# Shaping a nanobody against a PspA-associated domain

The target was a PspA-associated domain-containing protein from Bacillota.

Target sequence: MIIRVLTEGQYRLDGNALAELDAMDDSLLDAVGAGDEQQFAERLRQVVELVQTRGKRIPDDELVESDLVIPAPDTTLEEARELFAGYPRNLR

Starting nanobody, numbered sequentially rather than by an antibody scheme: QLQLVESGGGLVQAGGSLRLSCTASGSIGKAGWFRQGPGKEREFVAVIGALLGVKYYVDSVKGRFTISRDNAKNTLYLQMNSLKSEDTAVYYCAARDITNRKFTYWGKGTRVTVSS

Structure prediction before any mutation:
Amino acid sequence: MIIRVLTEGQYRLDGNALAELDAMDDSLLDAVGAGDEQQFAERLRQVVELVQTRGKRIPDDELVESDLVIPAPDTTLEEARELFAGYPRNLR
Amino acid sequence: QLQLVESGGGLVQAGGSLRLSCTASGSIGKAGWFRQGPGKEREFVAVIGALLGVKYYVDSVKGRFTISRDNAKNTLYLQMNSLKSEDTAVYYCAARDITNRKFTYWGKGTRVTVSS
Repeated sequence: MIIRVLTEGQYRLDGNALAELDAMDDSLLDAVGAGDEQQFAERLRQVVELVQTRGKRIPDDELVESDLVIPAPDTTLEEARELFAGYPRNLR
Repeated sequence: QLQLVESGGGLVQAGGSLRLSCTASGSIGKAGWFRQGPGKEREFVAVIGALLGVKYYVDSVKGRFTISRDNAKNTLYLQMNSLKSEDTAVYYCAARDITNRKFTYWGKGTRVTVSS
């Protein structure tokens, strides 16, 4: 699976790491639903860290379409609510 | 209370394609498709995450079925290609709401019949 982290680049992620990423989607959703800025910021940081440490960076000079796009690591809850309150319109 | 309405079922020949839709009355969390064949228990088909959109499929449909969602329209899709007679079932849309972790909301189902 090819994942773009906005402002950071593209990564290939597979296997158990992908299952962990999906579990973090639940945690992000909980933070958005609760309106908890601190929880959201921590969970987003963990999502990006997972992708960057467990994924393999795809060189910037390779033209590869992304399967997923993740917000920039410093995205605020308010910004994310606009992205996710219309919610992600087309994740592909 | 969130309501889910499926559409797009029907009769199709083996090898054919169908696209199922599920429209929700409001925002939905993790959502998916389940199916119940004649005389069988309901089984998982596909699920898609709410925000990150990670997808999972039962092995029997991998490479043939594609789940997708359009959150602006509160709509979930299942593209079914290369249909087989064993895909004959009632297909159910299911969702978690934004605020809990259980598949609490279910549609009434749409029937798919694959003839040989």

All structures and outcomes here came from comparing computed predictions, and none was measured.

## The interface around target Asp22 and Asp25

Step 1 combined S27D, V54D and Y56N in the binder, and predicted affinity decreased. Binder Val54 had rested against target Leu21 and Asp22, and binder Tyr56 against the same aspartate. The variant could not be placed reliably, perhaps because binder Asp54 brought negative charge beside a leucine and another acid.

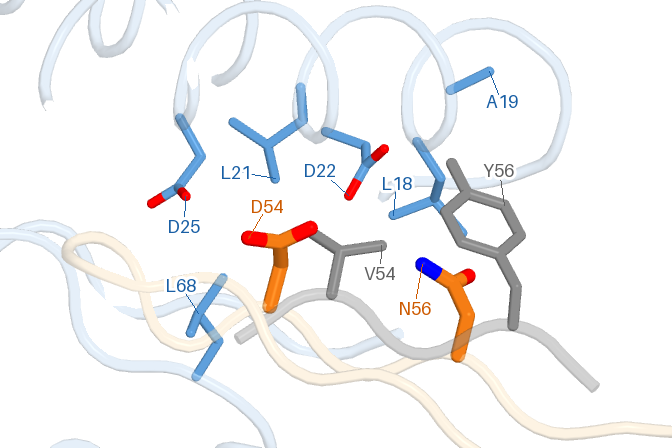
V54D and Y56N near target Leu21 and Asp22, with old side chains gray, new ones orange and target residues blue. Here and below, any dashes link polar atoms that lie close in one sampled model; the description keeps to bonds found in a majority of the models.

In step 2, K30R and L51I ranked higher than the start and gave the new template, the design on which further substitutions were made. Binder Arg30 kept the lysine's salt bridge to target Asp22 but not to Asp26. Binder Ile51 retained the backbone hydrogen bond to target Asp25 and the packing against Leu28 and Leu29, while losing Phe84. These contacts did not explain the gain.

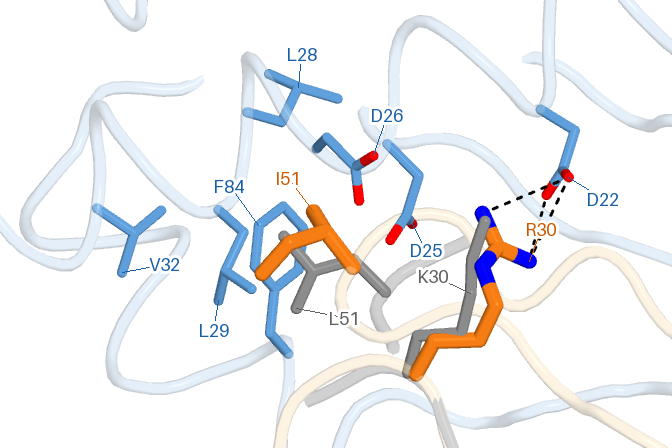
L51I and K30R beside target Asp22, Asp25, Leu28 and Leu29.

Step 3, I48E with G53D, brought a large predicted loss. Binder Ile48 had made no lasting contact, and Gly53 had only grazed target Asp25 and Leu68. No convincing binding mode emerged, possibly because the acidic surface repelled the added carboxylates.

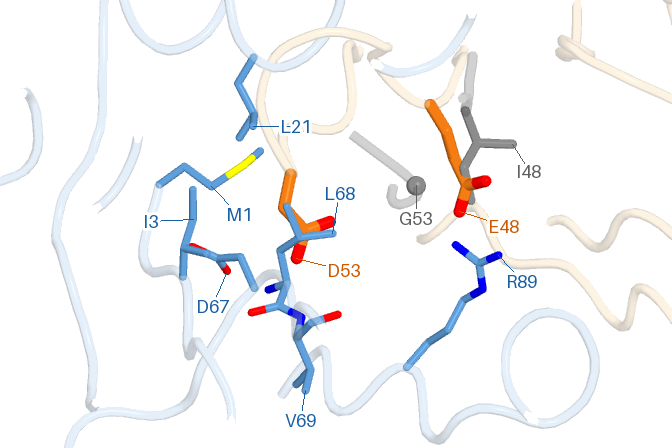
G53D and I48E overlaid on the template's pose, near target Met1, Asp67 and Leu68.

G49Y, L52Q and K55I, in step 4, were predicted to destabilize the complex severely. Binder Leu52 had nestled among target Leu21, Asp25, Leu28 and Val47, whereas binder Gly49 and Lys55 made only glancing contact. The variant's placement was uncertain, but a polar glutamine may have suited that largely hydrophobic site poorly, and tyrosine may have lacked room.

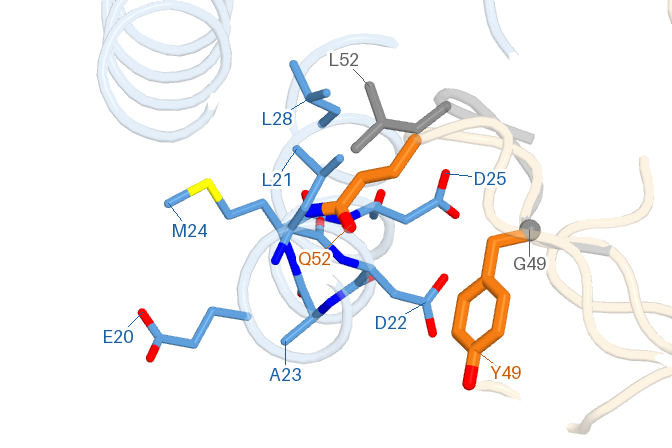
L52Q and G49Y overlaid on the template's pose, beside target Leu21, Asp25 and Leu28.

## The flanks at target Met1 and Leu91

With V54I, K55P and T99R in step 5, predicted affinity increased, and all three entered the template. Binder Ile54 reached target Leu21 and Leu68 as well as Leu18 and Asp22, which valine had already touched. Binder Pro55 settled against target Met1, while binder Arg99 found no steady partner. Fuller nonpolar packing was a plausible cause.

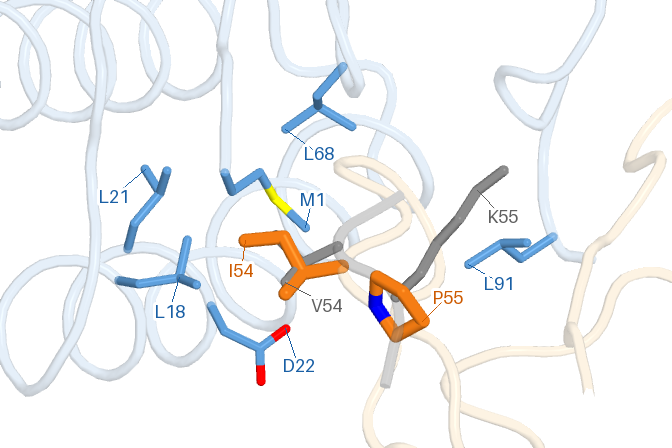
V54I and K55P with target Met1, Leu18, Leu21 and Leu68.

Step 6 introduced G53Q, I98V and T104I for a predicted gain, and these were also carried forward. Binder Val98 touched target Leu91 in addition to Leu29, while binder Gln53 stayed marginal and Ile104 made no lasting contact. Salt bridges from binder Arg96 and Arg30 (an intermittent one) to target Asp26 disappeared, suggesting that they were dispensable.

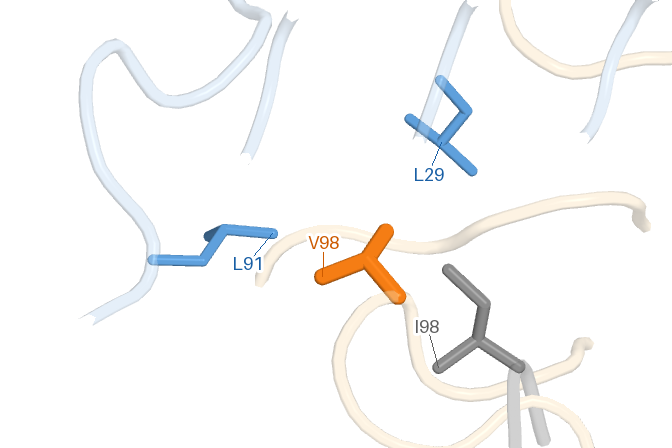
I98V near target Leu29 and Leu91, with the old binder overlaid on the new pose.

## The patch around target Leu28 and Leu29

Step 7 paired I51Y with Q53V and ranked far lower. Binder Ile51 had fitted against target Leu28, Leu29 and Phe84, and the variant had no dependable pose. A tyrosine ring may have been too bulky there, although the valine could have contributed.

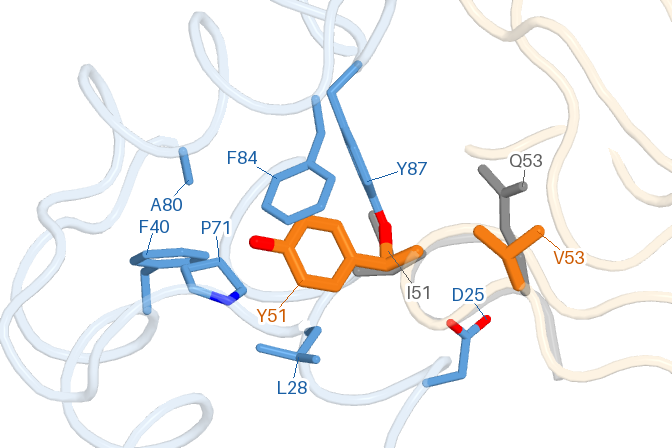
I51Y and Q53V near target Asp25, Leu28, Phe84 and Tyr87.

Predicted affinity decreased sharply with I51H, V98F and R99D in step 8. Binder Ile51 and Val98 had both leaned on target Leu29, and with rings in their place the model found no reliable arrangement. Crowding, histidine's polarity or the added negative charge could each have mattered.

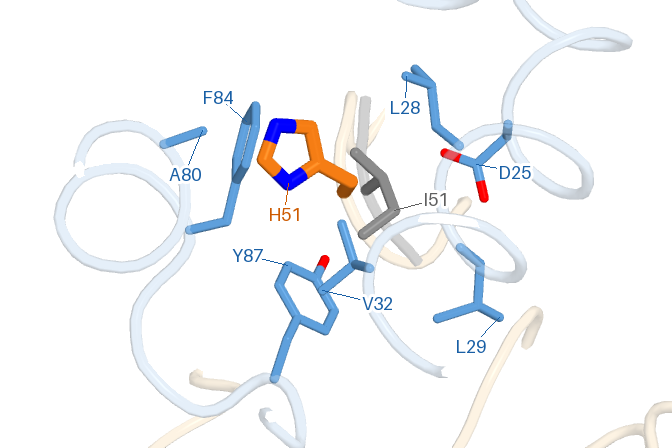
I51H overlaid on the template's pose, among target Leu28, Leu29 and Phe84.

In step 9, A50S, I54V and I104T produced a predicted loss. Binder Ser50 added a hydrogen bond to target Asp25 but gave up alanine's contact with Leu29, and binder Val54 fell short of target Met1. The lost packing may have outweighed the new bond and the contacts regained by binder Leu52 and Arg96.

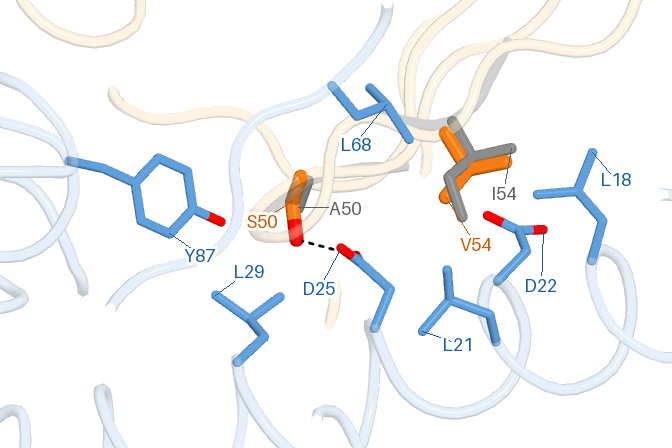
I54V and A50S with target Leu18, Leu21, Asp25 and Leu29.

A50L and R99Y ranked lower in step 10. Binder Leu50 reached target Pro88, and binder Tyr99 lay against target Leu91. However, binder Arg30 lost its hydrogen bond to the backbone of target Asp22, and binder Val98 left target Leu29. The new side chains may have shifted their neighbours.

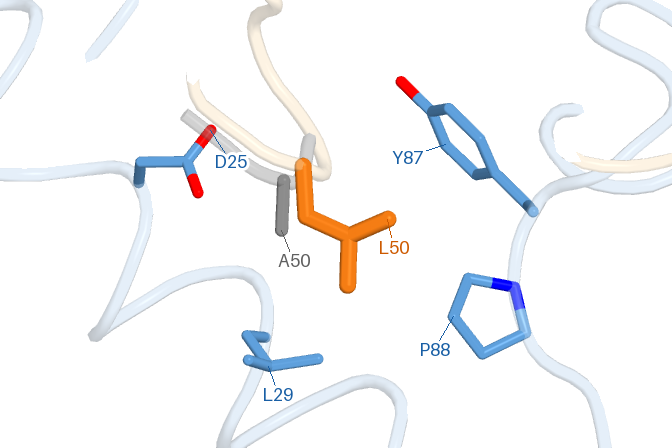
A50L beside target Asp25, Leu29 and Pro88.

## The margins of the interface

Step 11, G29A with F103I, was predicted to stabilize the complex and became the template. Binder Ala29 only brushed target Leu29, as glycine had, and binder position 103 still had no steady contact. Binder Leu52 regained packing against target Asp25, while binder Val98 lost target Leu29. The contacts offered no clear explanation, though a change in loop shape was possible.

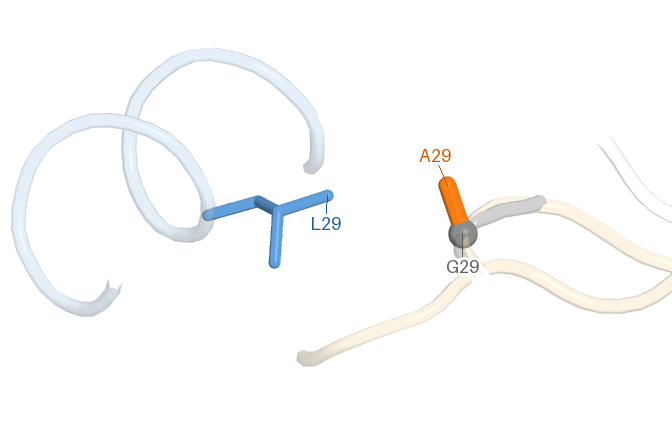
G29A next to target Leu29.

R96K and K102A left predicted affinity essentially unchanged in step 12 and were not kept. Neither binder position engaged the target steadily before or after, which fitted the neutral result.

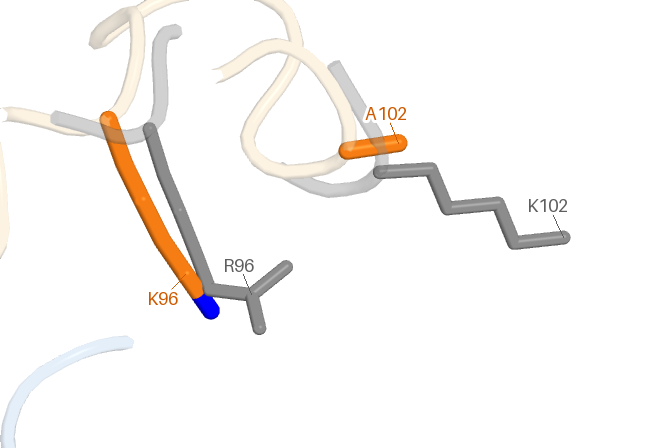
R96K and K102A, with no target residue close enough to be drawn.

## The loops along the target's acidic helix

Step 13 combined G49A, I51V and Y56E and ranked about level, so the template stayed. Binder Val51 preserved the backbone bond to target Asp25 and the packing against Leu28 and Leu29. Binder Ala49 pressed against target Asp25, while binder Glu56 lost tyrosine's contact with target Asp22. These effects were probably small or offsetting.

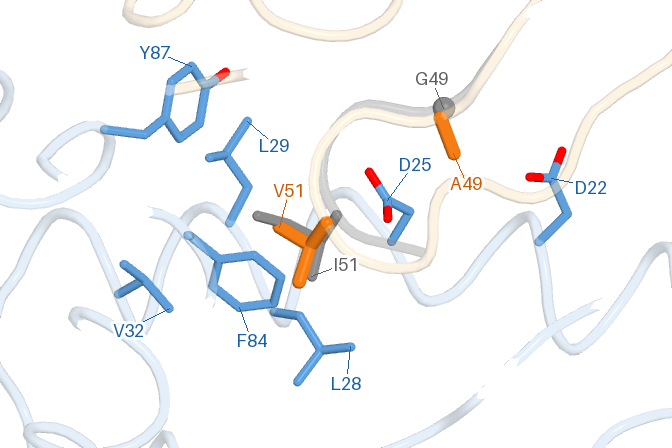
I51V and G49A with target Asp25, Leu28, Leu29 and Phe84.

A large predicted loss followed R30K and V98L in step 14. Binder Lys30 held the salt bridge to target Asp22 but lacked the hydrogen bond to its backbone. Arginine's broader guanidinium group can make both at once, which may have mattered. Binder Leu98 packed more fully against target Leu29 and Leu91, but could not be excluded as a cause.

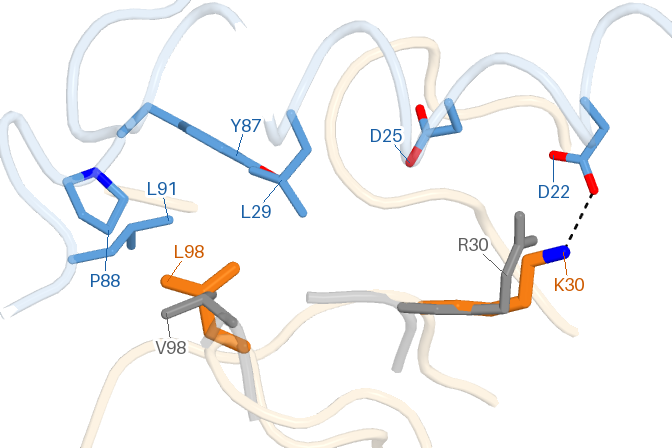
V98L and R30K near target Asp22, Leu29 and Leu91.

Step 15 made A50S, Q53G and P55K, and predicted affinity decreased. Binder Ser50 again added a hydrogen bond to target Asp25, but binder positions 54 and 55 both lost hold of target Met1. As in step 9, the extra bond apparently could not make up for lost packing.

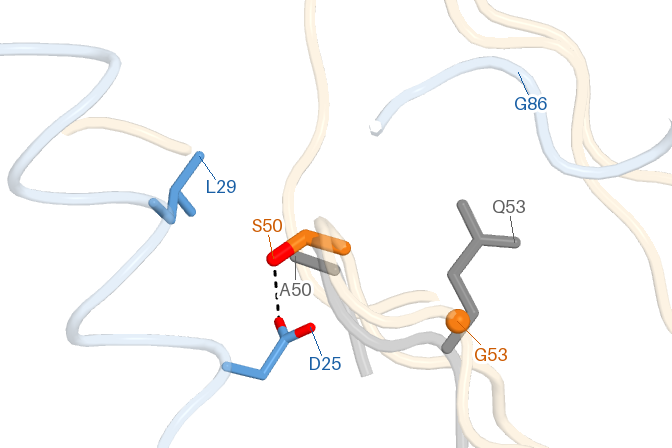
A50S and Q53G beside target Asp25, Leu29 and Gly86.

In step 16, A50N and P55I were predicted to destabilize the complex greatly. Binder Asn50 kept the backbone bond to target Asp25 and touched Leu29, but binder Ile55 no longer held target Met1. Proline's rigid shape may have mattered more than hydrophobicity alone, or asparagine may have fitted poorly.

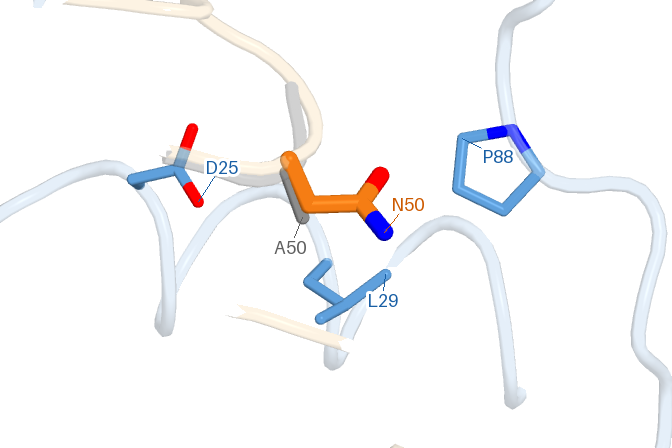
A50N with target Asp25, Leu29 and Pro88.

Q53R and R99S, in step 17, made no appreciable predicted difference and were left out. Binder Arg53 skimmed target Asp25, Leu68 and Phe84, and binder Ser99 skimmed target Arg92, leaving both as peripheral as the residues they replaced.

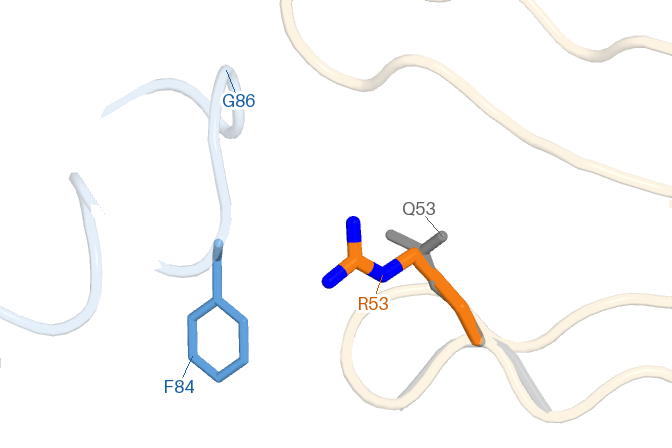
Q53R near target Phe84 and Gly86.

## What this target wants from a binder

The best design was the template from step 11, which ranked far higher than the start. It carried G29A, K30R, L51I, G53Q, V54I, K55P, I98V, T99R, F103I and T104I.

Final sequence: QLQLVESGGGLVQAGGSLRLSCTASGSIARAGWFRQGPGKEREFVAVIGAILQIPYYVDSVKGRFTISRDNAKNTLYLQMNSLKSEDTAVYYCAARDVRNRKIIYWGKGTRVTVSS

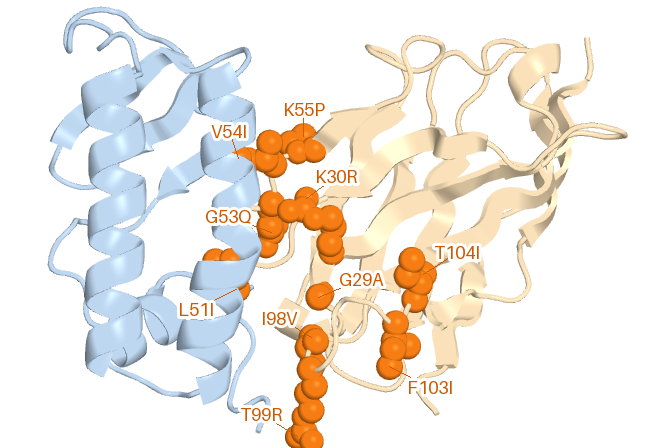
The final complex, with the target pale blue, the binder pale orange and side chains that differ from the start as orange spheres.

The predictions favored a binder whose backbone at positions 50 to 52 hydrogen-bonded to target Asp25, with nonpolar side chains around it. That meant a small alanine at 50, a branched aliphatic residue at 51 against target Leu28 and Leu29, and leucine at 52 against target Leu21 and Leu28. Binder Ile54 extended the packing to target Leu18 and Leu68 and, together with binder Pro55, to target Met1.

Around this core, the predictions favored arginines facing acids: binder Arg30 at target Asp22, and the never-varied binder Arg101 at target Asp26 and Asp30. Valine was the best-supported choice at binder position 98, while 53 and 99 tolerated some variety.

The predictions disfavored designs with rings at binder position 51, glutamine at 52, acids at 48, 53 or 54, anything larger than alanine at 50, or the loss of Pro55. Because substitutions always came in groups, each of these preferences is an inference.